# Shaping a nanobody against a response regulator receiver protein

An isoleucine on a helix of the target, a response regulator receiver protein from Pleurocapsales, offered a nonpolar foothold on a surface rich in acidic side chains. A nanobody was mutated against this surface, with each step built on the best design so far, called the working design. All structures and changes in binding were computed, and none was checked by experiment.

Target sequence: MVPIKLLLIDDNQDNIILIEVALQRNTNWTVLTASNAIEGITKAEVEIPDVILLDLIMPDLDGLTVYDILKNNSFTRTIPIIFITAMVSTKVLNELEATDVAGIITKPFNTVTLASDISKMCGWNWNIFEKKNRLKTWEICEDEKKTNNFNFRIVPFLI

Starting nanobody: QVQLVESGGGLVQAGGSLRLSCAASGSIGRIIIMGWYRQAPGKQREVVATSLNAGYTDYADSVKGRFTISRDNDKNTVDLQMNNLKPEDTADYYCRADVRISRRSVETYWGQGTQVTVSS

Numbering runs sequentially along each chain and follows no antibody scheme.

At the start, the target's isoleucine, I38, lay against the binder's T50, L52 and D58 in CDR2. In CDR1, I32 and I33 rested on target L61, while framework V47 met target T42. The arginines of CDR3 paired with the target's E45, D68 and E95.

## Step 1: T50Y/R96N

The predicted outcome of T50Y/R96N for target engagement was a large loss. Binder T50 had rested on target I38, and R96 had formed a salt bridge with target E45. The variant could not be placed reliably. Crowding by tyrosine and loss of the charge pair were both plausible causes.

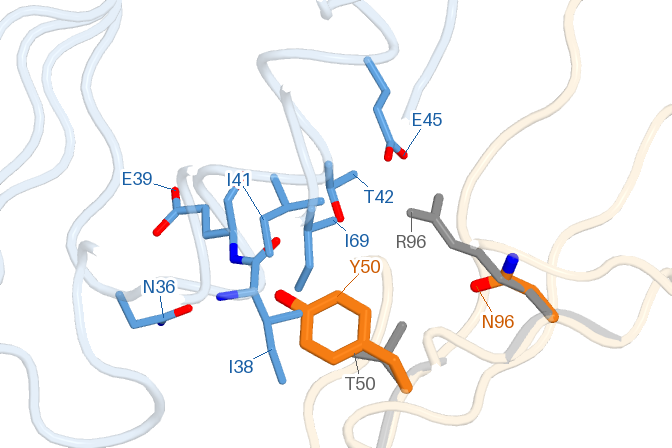
T50Y/R96N overlaid on the earlier pose near target I38, T42 and E45, with old side chains gray, new ones orange and target residues blue. Only one of the repeated predictions is pictured each time, with dashes for its possible hydrogen bonds; the text follows the consensus of the predictions, so the two can differ.

## Step 2: R96N/R103Y

According to the model, R96N/R103Y likely diminished binding greatly. Both binder arginines had formed salt bridges, R96 with target E45 and R103 with target E95. Neutral replacements could not keep those pairings, which may explain why no dependable binding mode emerged.

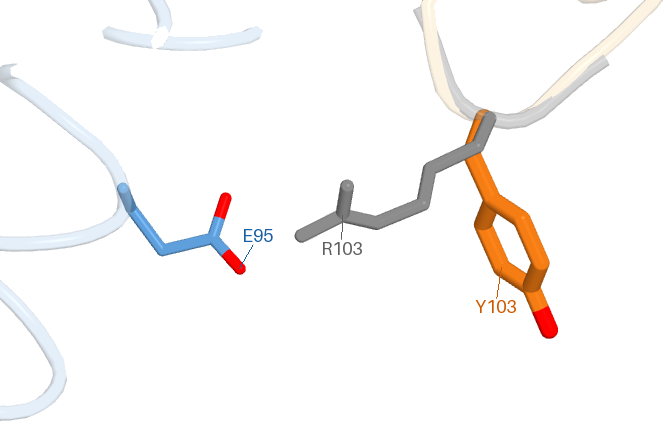
R103Y superimposed on the earlier pose beside target E95.

## Step 3: Y56L/R104K

It seemed that Y56L/R104K left predicted affinity lower. Binder Y56 had lain against target D60, and R104 had paired with target D68. The new pose was uncertain. Leucine lacks tyrosine's flat ring, and lysine lacks arginine's broad hydrogen-bonding group, so either may have fitted less well.

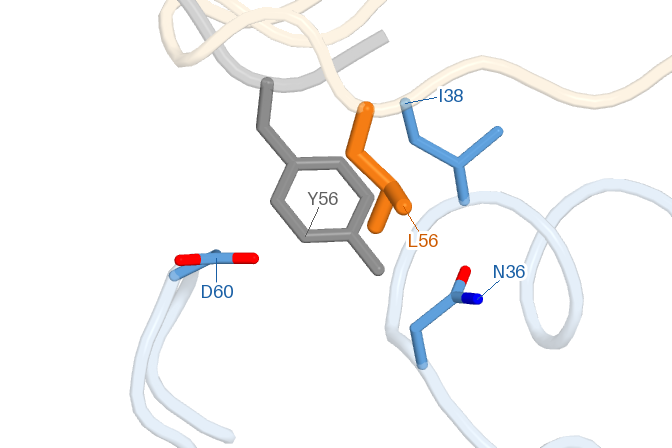
Y56L with target N36, I38 and D60.

## Step 4: I32D/R100Y

For I32D/R100Y, the computed result was a steep loss of binding. Binder I32 had covered target L61 and T65, while R100 had hydrogen-bonded to T65 and paired with target D68. No trustworthy pose remained, but adding an acid and removing a positive charge probably suited this acidic surface poorly.

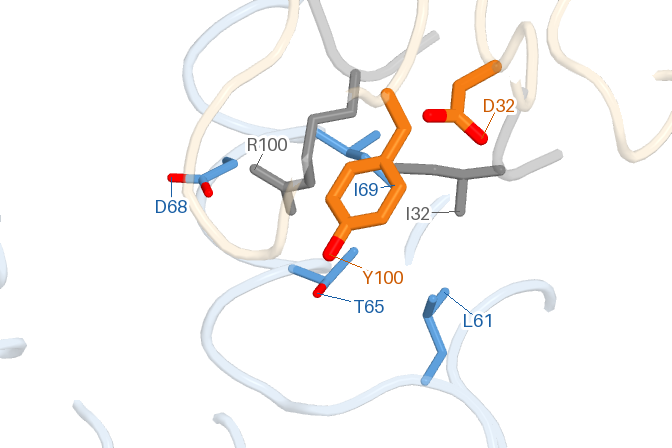
I32D/R100Y among target L61, T65, D68 and I69.

## Step 5: R30N/D58Y

The model indicated that R30N/D58Y likely enhanced binding greatly. Binder position 30 made no lasting contact before or after. Where D58 had met only target I38, Y58 also reached target N36, and binder I33 gained contact with I38. An aromatic ring plausibly covered this patch better than a carboxylate, although neither mutation was tested alone. Both entered the working design.

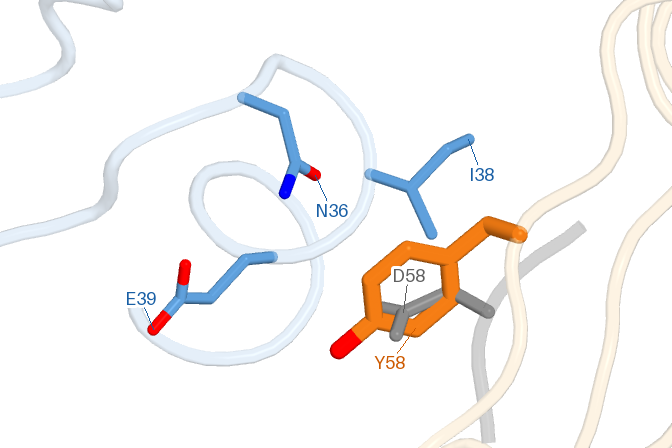
D58Y beside target N36, I38 and E39.

## Step 6: Y58F/V106H

Y58F/V106H appeared to leave modelled affinity far lower. Phenylalanine removed the hydroxyl from the ring lying on target N36 and I38. Binder V106 had nestled against target D68 and I69, with a backbone hydrogen bond to target N72. Histidine may have been too large or polar there, but the pose was too doubtful to tell.

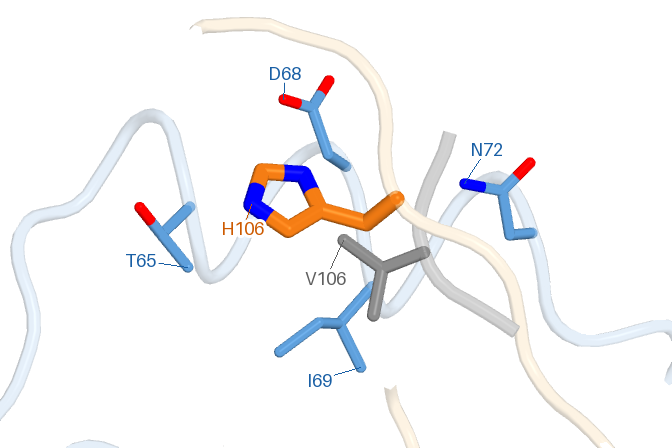
V106H near target D68, I69 and N72.

## Step 7: I32S/R103Y

The expected effect of I32S/R103Y on engagement was a large loss. Binder I32 had pressed on target T65, whereas serine only grazed T65 and L61. Binder R103, by now only brushing target D68 and E95, became a tyrosine hydrogen-bonded to E95. That bond apparently could not offset the lost packing, the lost charge, or both.

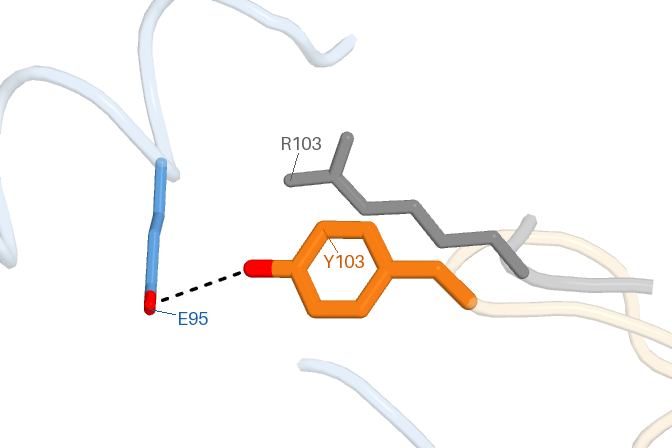
R103Y with target E95.

## Step 8: R104H/V106R

By the model's account, R104H/V106R likely weakened binding severely. Binder R104 had formed salt bridges with target D68 and E95, which a mostly neutral histidine would struggle to keep. Arginine at 106 may also have been too long for valine's place against target D68 and I69. The variant's placement was unreliable.

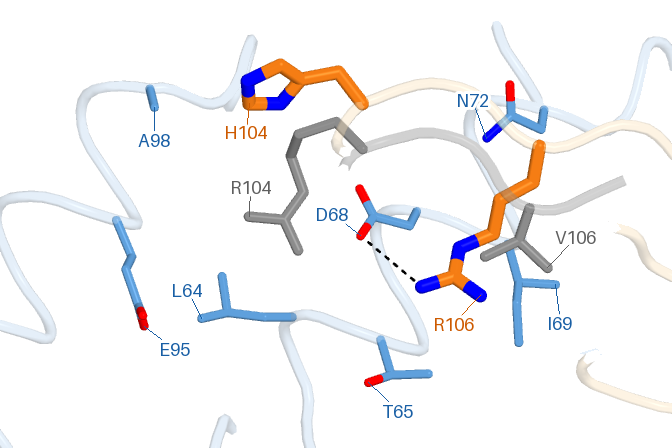
R104H/V106R among target D68, I69, N72 and E95.

## Step 9: R96I/R103K

R96I/R103K seemed to leave predicted affinity much lower. Lysine preserved the charge at binder position 103, which had little contact, while isoleucine could not replace the salt bridge to target E45. No convincing pose was found. Every variant lacking R96 fared badly, suggesting that this bridge mattered, though each carried another mutation.

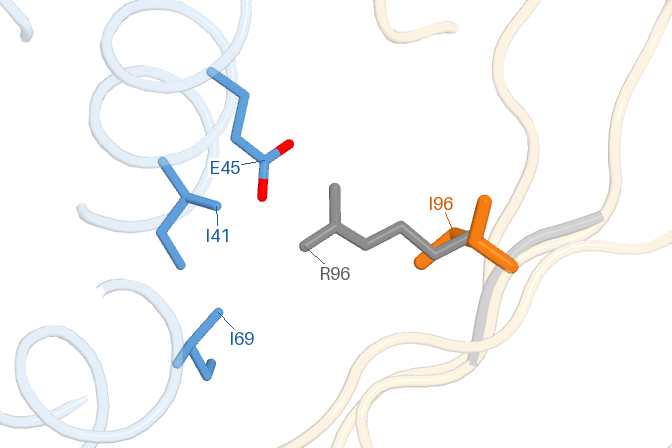
R96I laid onto the earlier pose near target I41, E45 and I69.

## Step 10: L52M/Y58K

The computed outcome of L52M/Y58K was a large drop in binding. Methionine kept leucine's contacts with target I38, D60 and L61. Lysine at 58 lost target I38 and scarcely reached N36, and binder V47 parted from target T42. The contacts pointed toward the missing ring without clearing methionine.

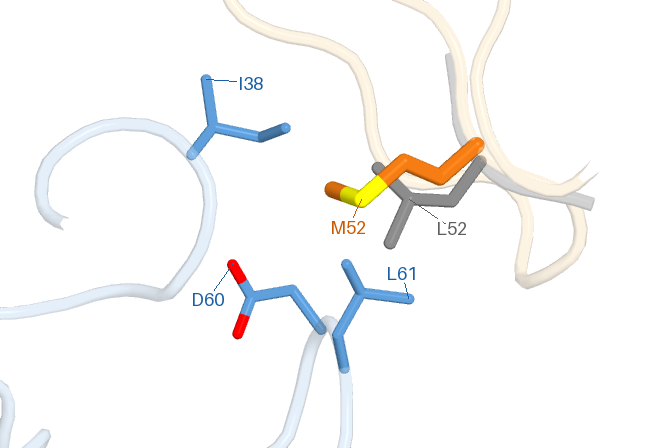
L52M with target I38, D60 and L61.

## Step 11: D98N

In the model, D98N likely reduced binding sharply. Binder D98 had sat against target I69, but asparagine only skimmed it, and binder I33 lost target L61. Since the two side chains are similar in size, the carboxylate may have helped hold CDR3 in shape.

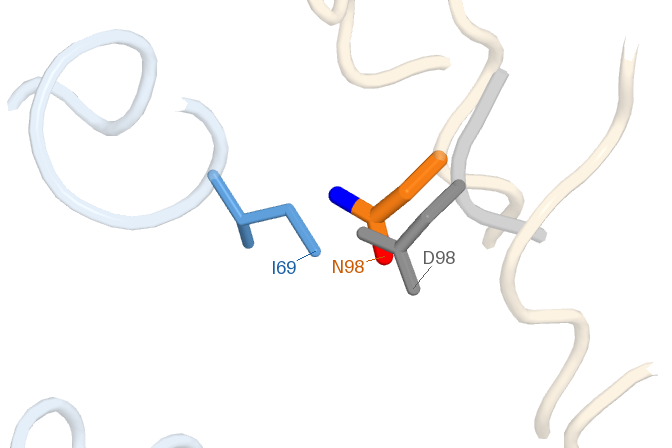
D98N beside target I69.

## Step 12: I32M/T50I

It appeared that I32M/T50I left expected affinity lower. Binder M32 still met target T65, and I50 still met target I38. The unchanged contacts did not explain the decline.

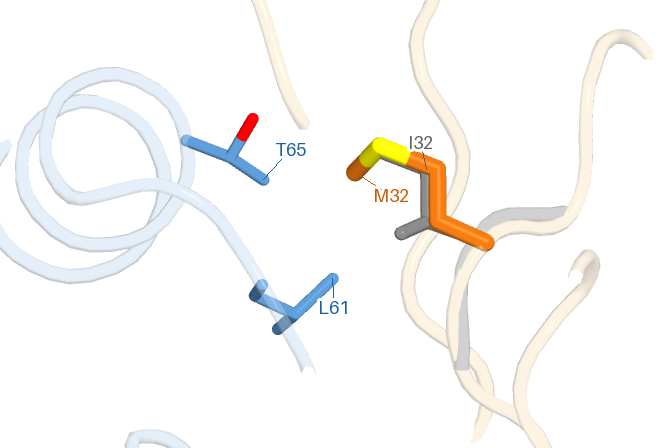
I32M with target L61 and T65.

## Step 13: I101T

The predicted outcome of I101T for engagement was essentially no change. Neither side chain at this binder position touched the target consistently, which fitted the neutral result. The working design kept isoleucine at this step.

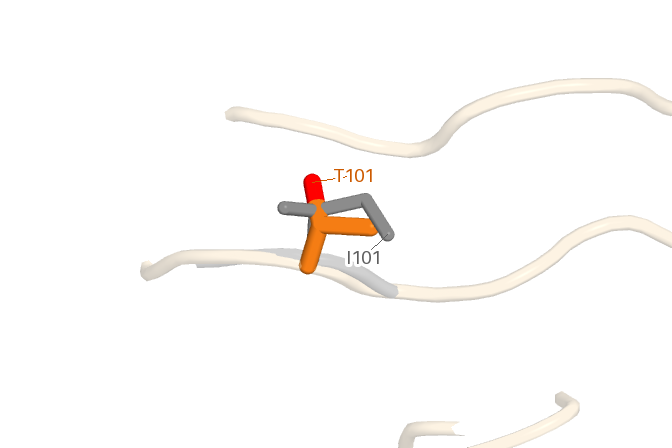
I101T, with no target residue close enough to draw.

## Step 14: I33R/S105T

The model suggested that I33R/S105T likely diminished binding greatly. Binder position 33 traded packing on target I38 and L61 for a salt bridge with target E45. Position 105 lost its faint touch on target N72, while binder Y58 gained target T42. The new charge pair may have been poor compensation for the lost nonpolar contact.

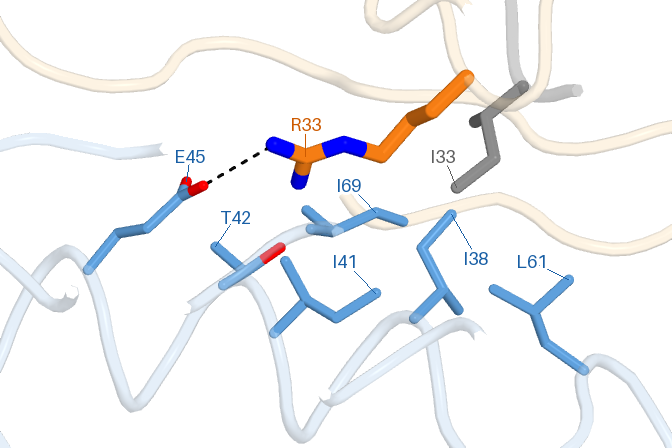
I33R among target I38, I41, E45 and L61.

## Step 15: T108L

T108L seemed to leave predicted affinity higher. Binder T108 had hardly reached target I69, whereas leucine settled against target N73. Elsewhere, binder Y37 gained a hydrogen bond to target E45, and binder Y58 reached target T42. Binder I32 exchanged target T65 for I69, and binder I33 left target L61. The benefit may therefore have come from a wider reseating of the interface. T108L was carried forward.

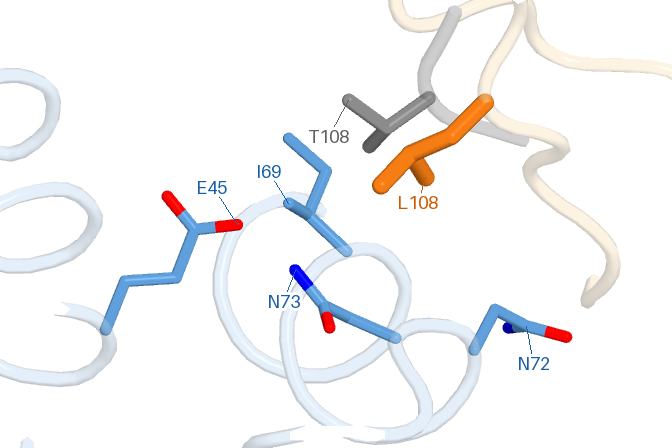
T108L near target I69, N72 and N73.

## Step 16: G55D/I101T

For G55D/I101T, the computed outcome was an improvement in binding. Neither binder position held a stable contact before or after. Binder R100 lost its hydrogen bond to target T65, and L108 left target N73, so the contacts did not explain the gain. The earlier neutrality of I101T pointed toward G55D, though that test used a different background. Both joined the working design.

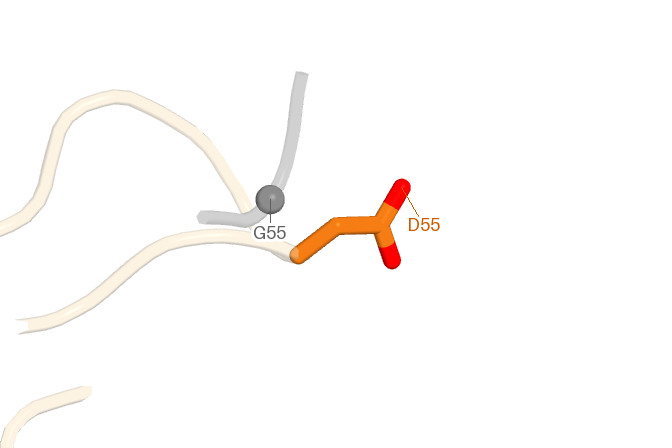
G55D, with no target residue within drawing distance.

## Step 17: I33L/D98L

Judging from the model, I33L/D98L likely weakened binding greatly. Binder I33 had touched target I38 and I41, but leucine kept only I38. Position 98 stayed at the fringe of target I69. Altered branching at 33 could have contributed, as could removal of the carboxylate, which had been costly in D98N.

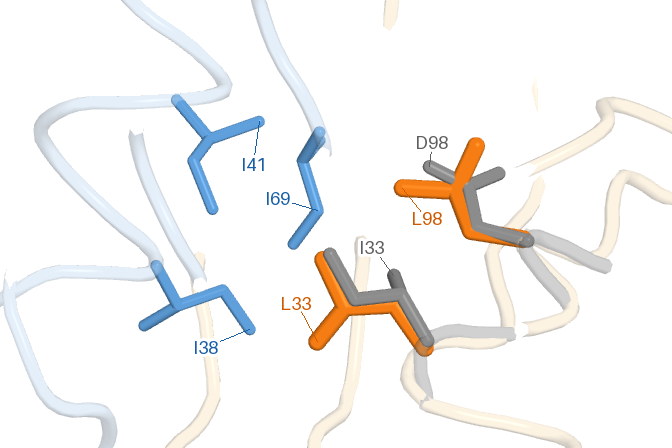
I33L/D98L with target I38, I41 and I69.

## Step 18: L52M/R104K

L52M/R104K appeared to leave modelled affinity far lower. Methionine again retained target I38, D60 and L61. Binder R104 had lain along target D68 in a salt bridge, with a backbone hydrogen bond to target N72, but lysine merely brushed these and target A98. Binder I33 also lost target I38 and I41, although binder R100 and L108 regained target T65 and N73, respectively. Positive charge alone was perhaps insufficient at 104, but methionine may have shared the blame.

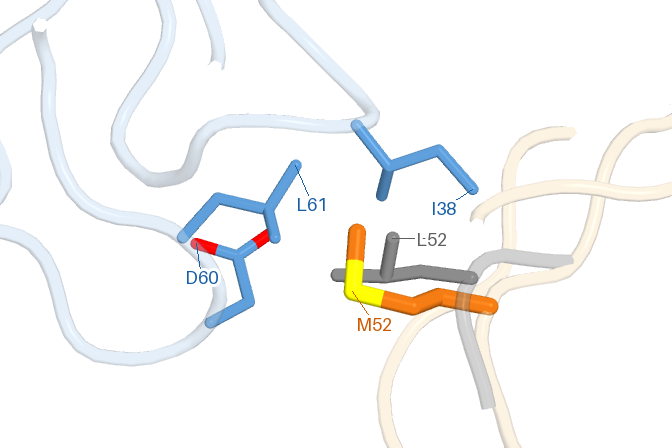
L52M beside target I38, D60 and L61.

## The resulting design: R30N/G55D/D58Y/I101T/T108L

The best design came from step 16 and was predicted to bind far better than the starting nanobody, with a confidently modelled interface.

Final sequence: QVQLVESGGGLVQAGGSLRLSCAASGSIGNIIIMGWYRQAPGKQREVVATSLNADYTYYADSVKGRFTISRDNDKNTVDLQMNNLKPEDTADYYCRADVRTSRRSVELYWGQGTQVTVSS

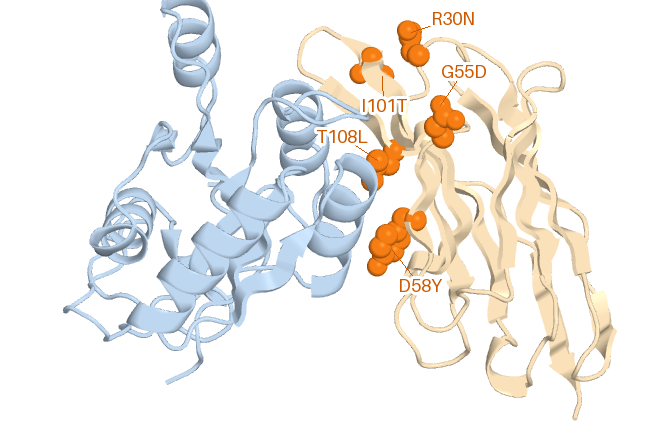
The whole final complex, with the target pale blue, the binder pale orange and side chains that differ from the start as orange spheres.

## What this target wants from a binder

The predictions favored nonpolar cover around target I38, supplied by binder I33, T50 and L52, with T50 also hydrogen-bonding to target T42. Aromatic rings bordered this patch: Y56 on target N36, P59 and D60, and Y58 on target E39 and T42. Branched aliphatic side chains suited the region around target I69, where binder I32 and V106 sat.

For the target's acids, the predictions favored arginine, with binder R96 facing E45, assisted by Y37, and binder R100 and R104 facing D68. They also favored aspartate at 98, leucine at 108 and the pair D55/T101, despite little direct contact in the final model.

The changes to avoid, on this evidence, were removal of the interface arginines or D98, polar or charged residues at 32 and 33, lysine at 58, and bulkier residues at 50 and 106. Most of these were tested in pairs, so their individual costs remained uncertain. Even conservative replacements often accompanied predicted losses, suggesting that side-chain shape mattered alongside charge.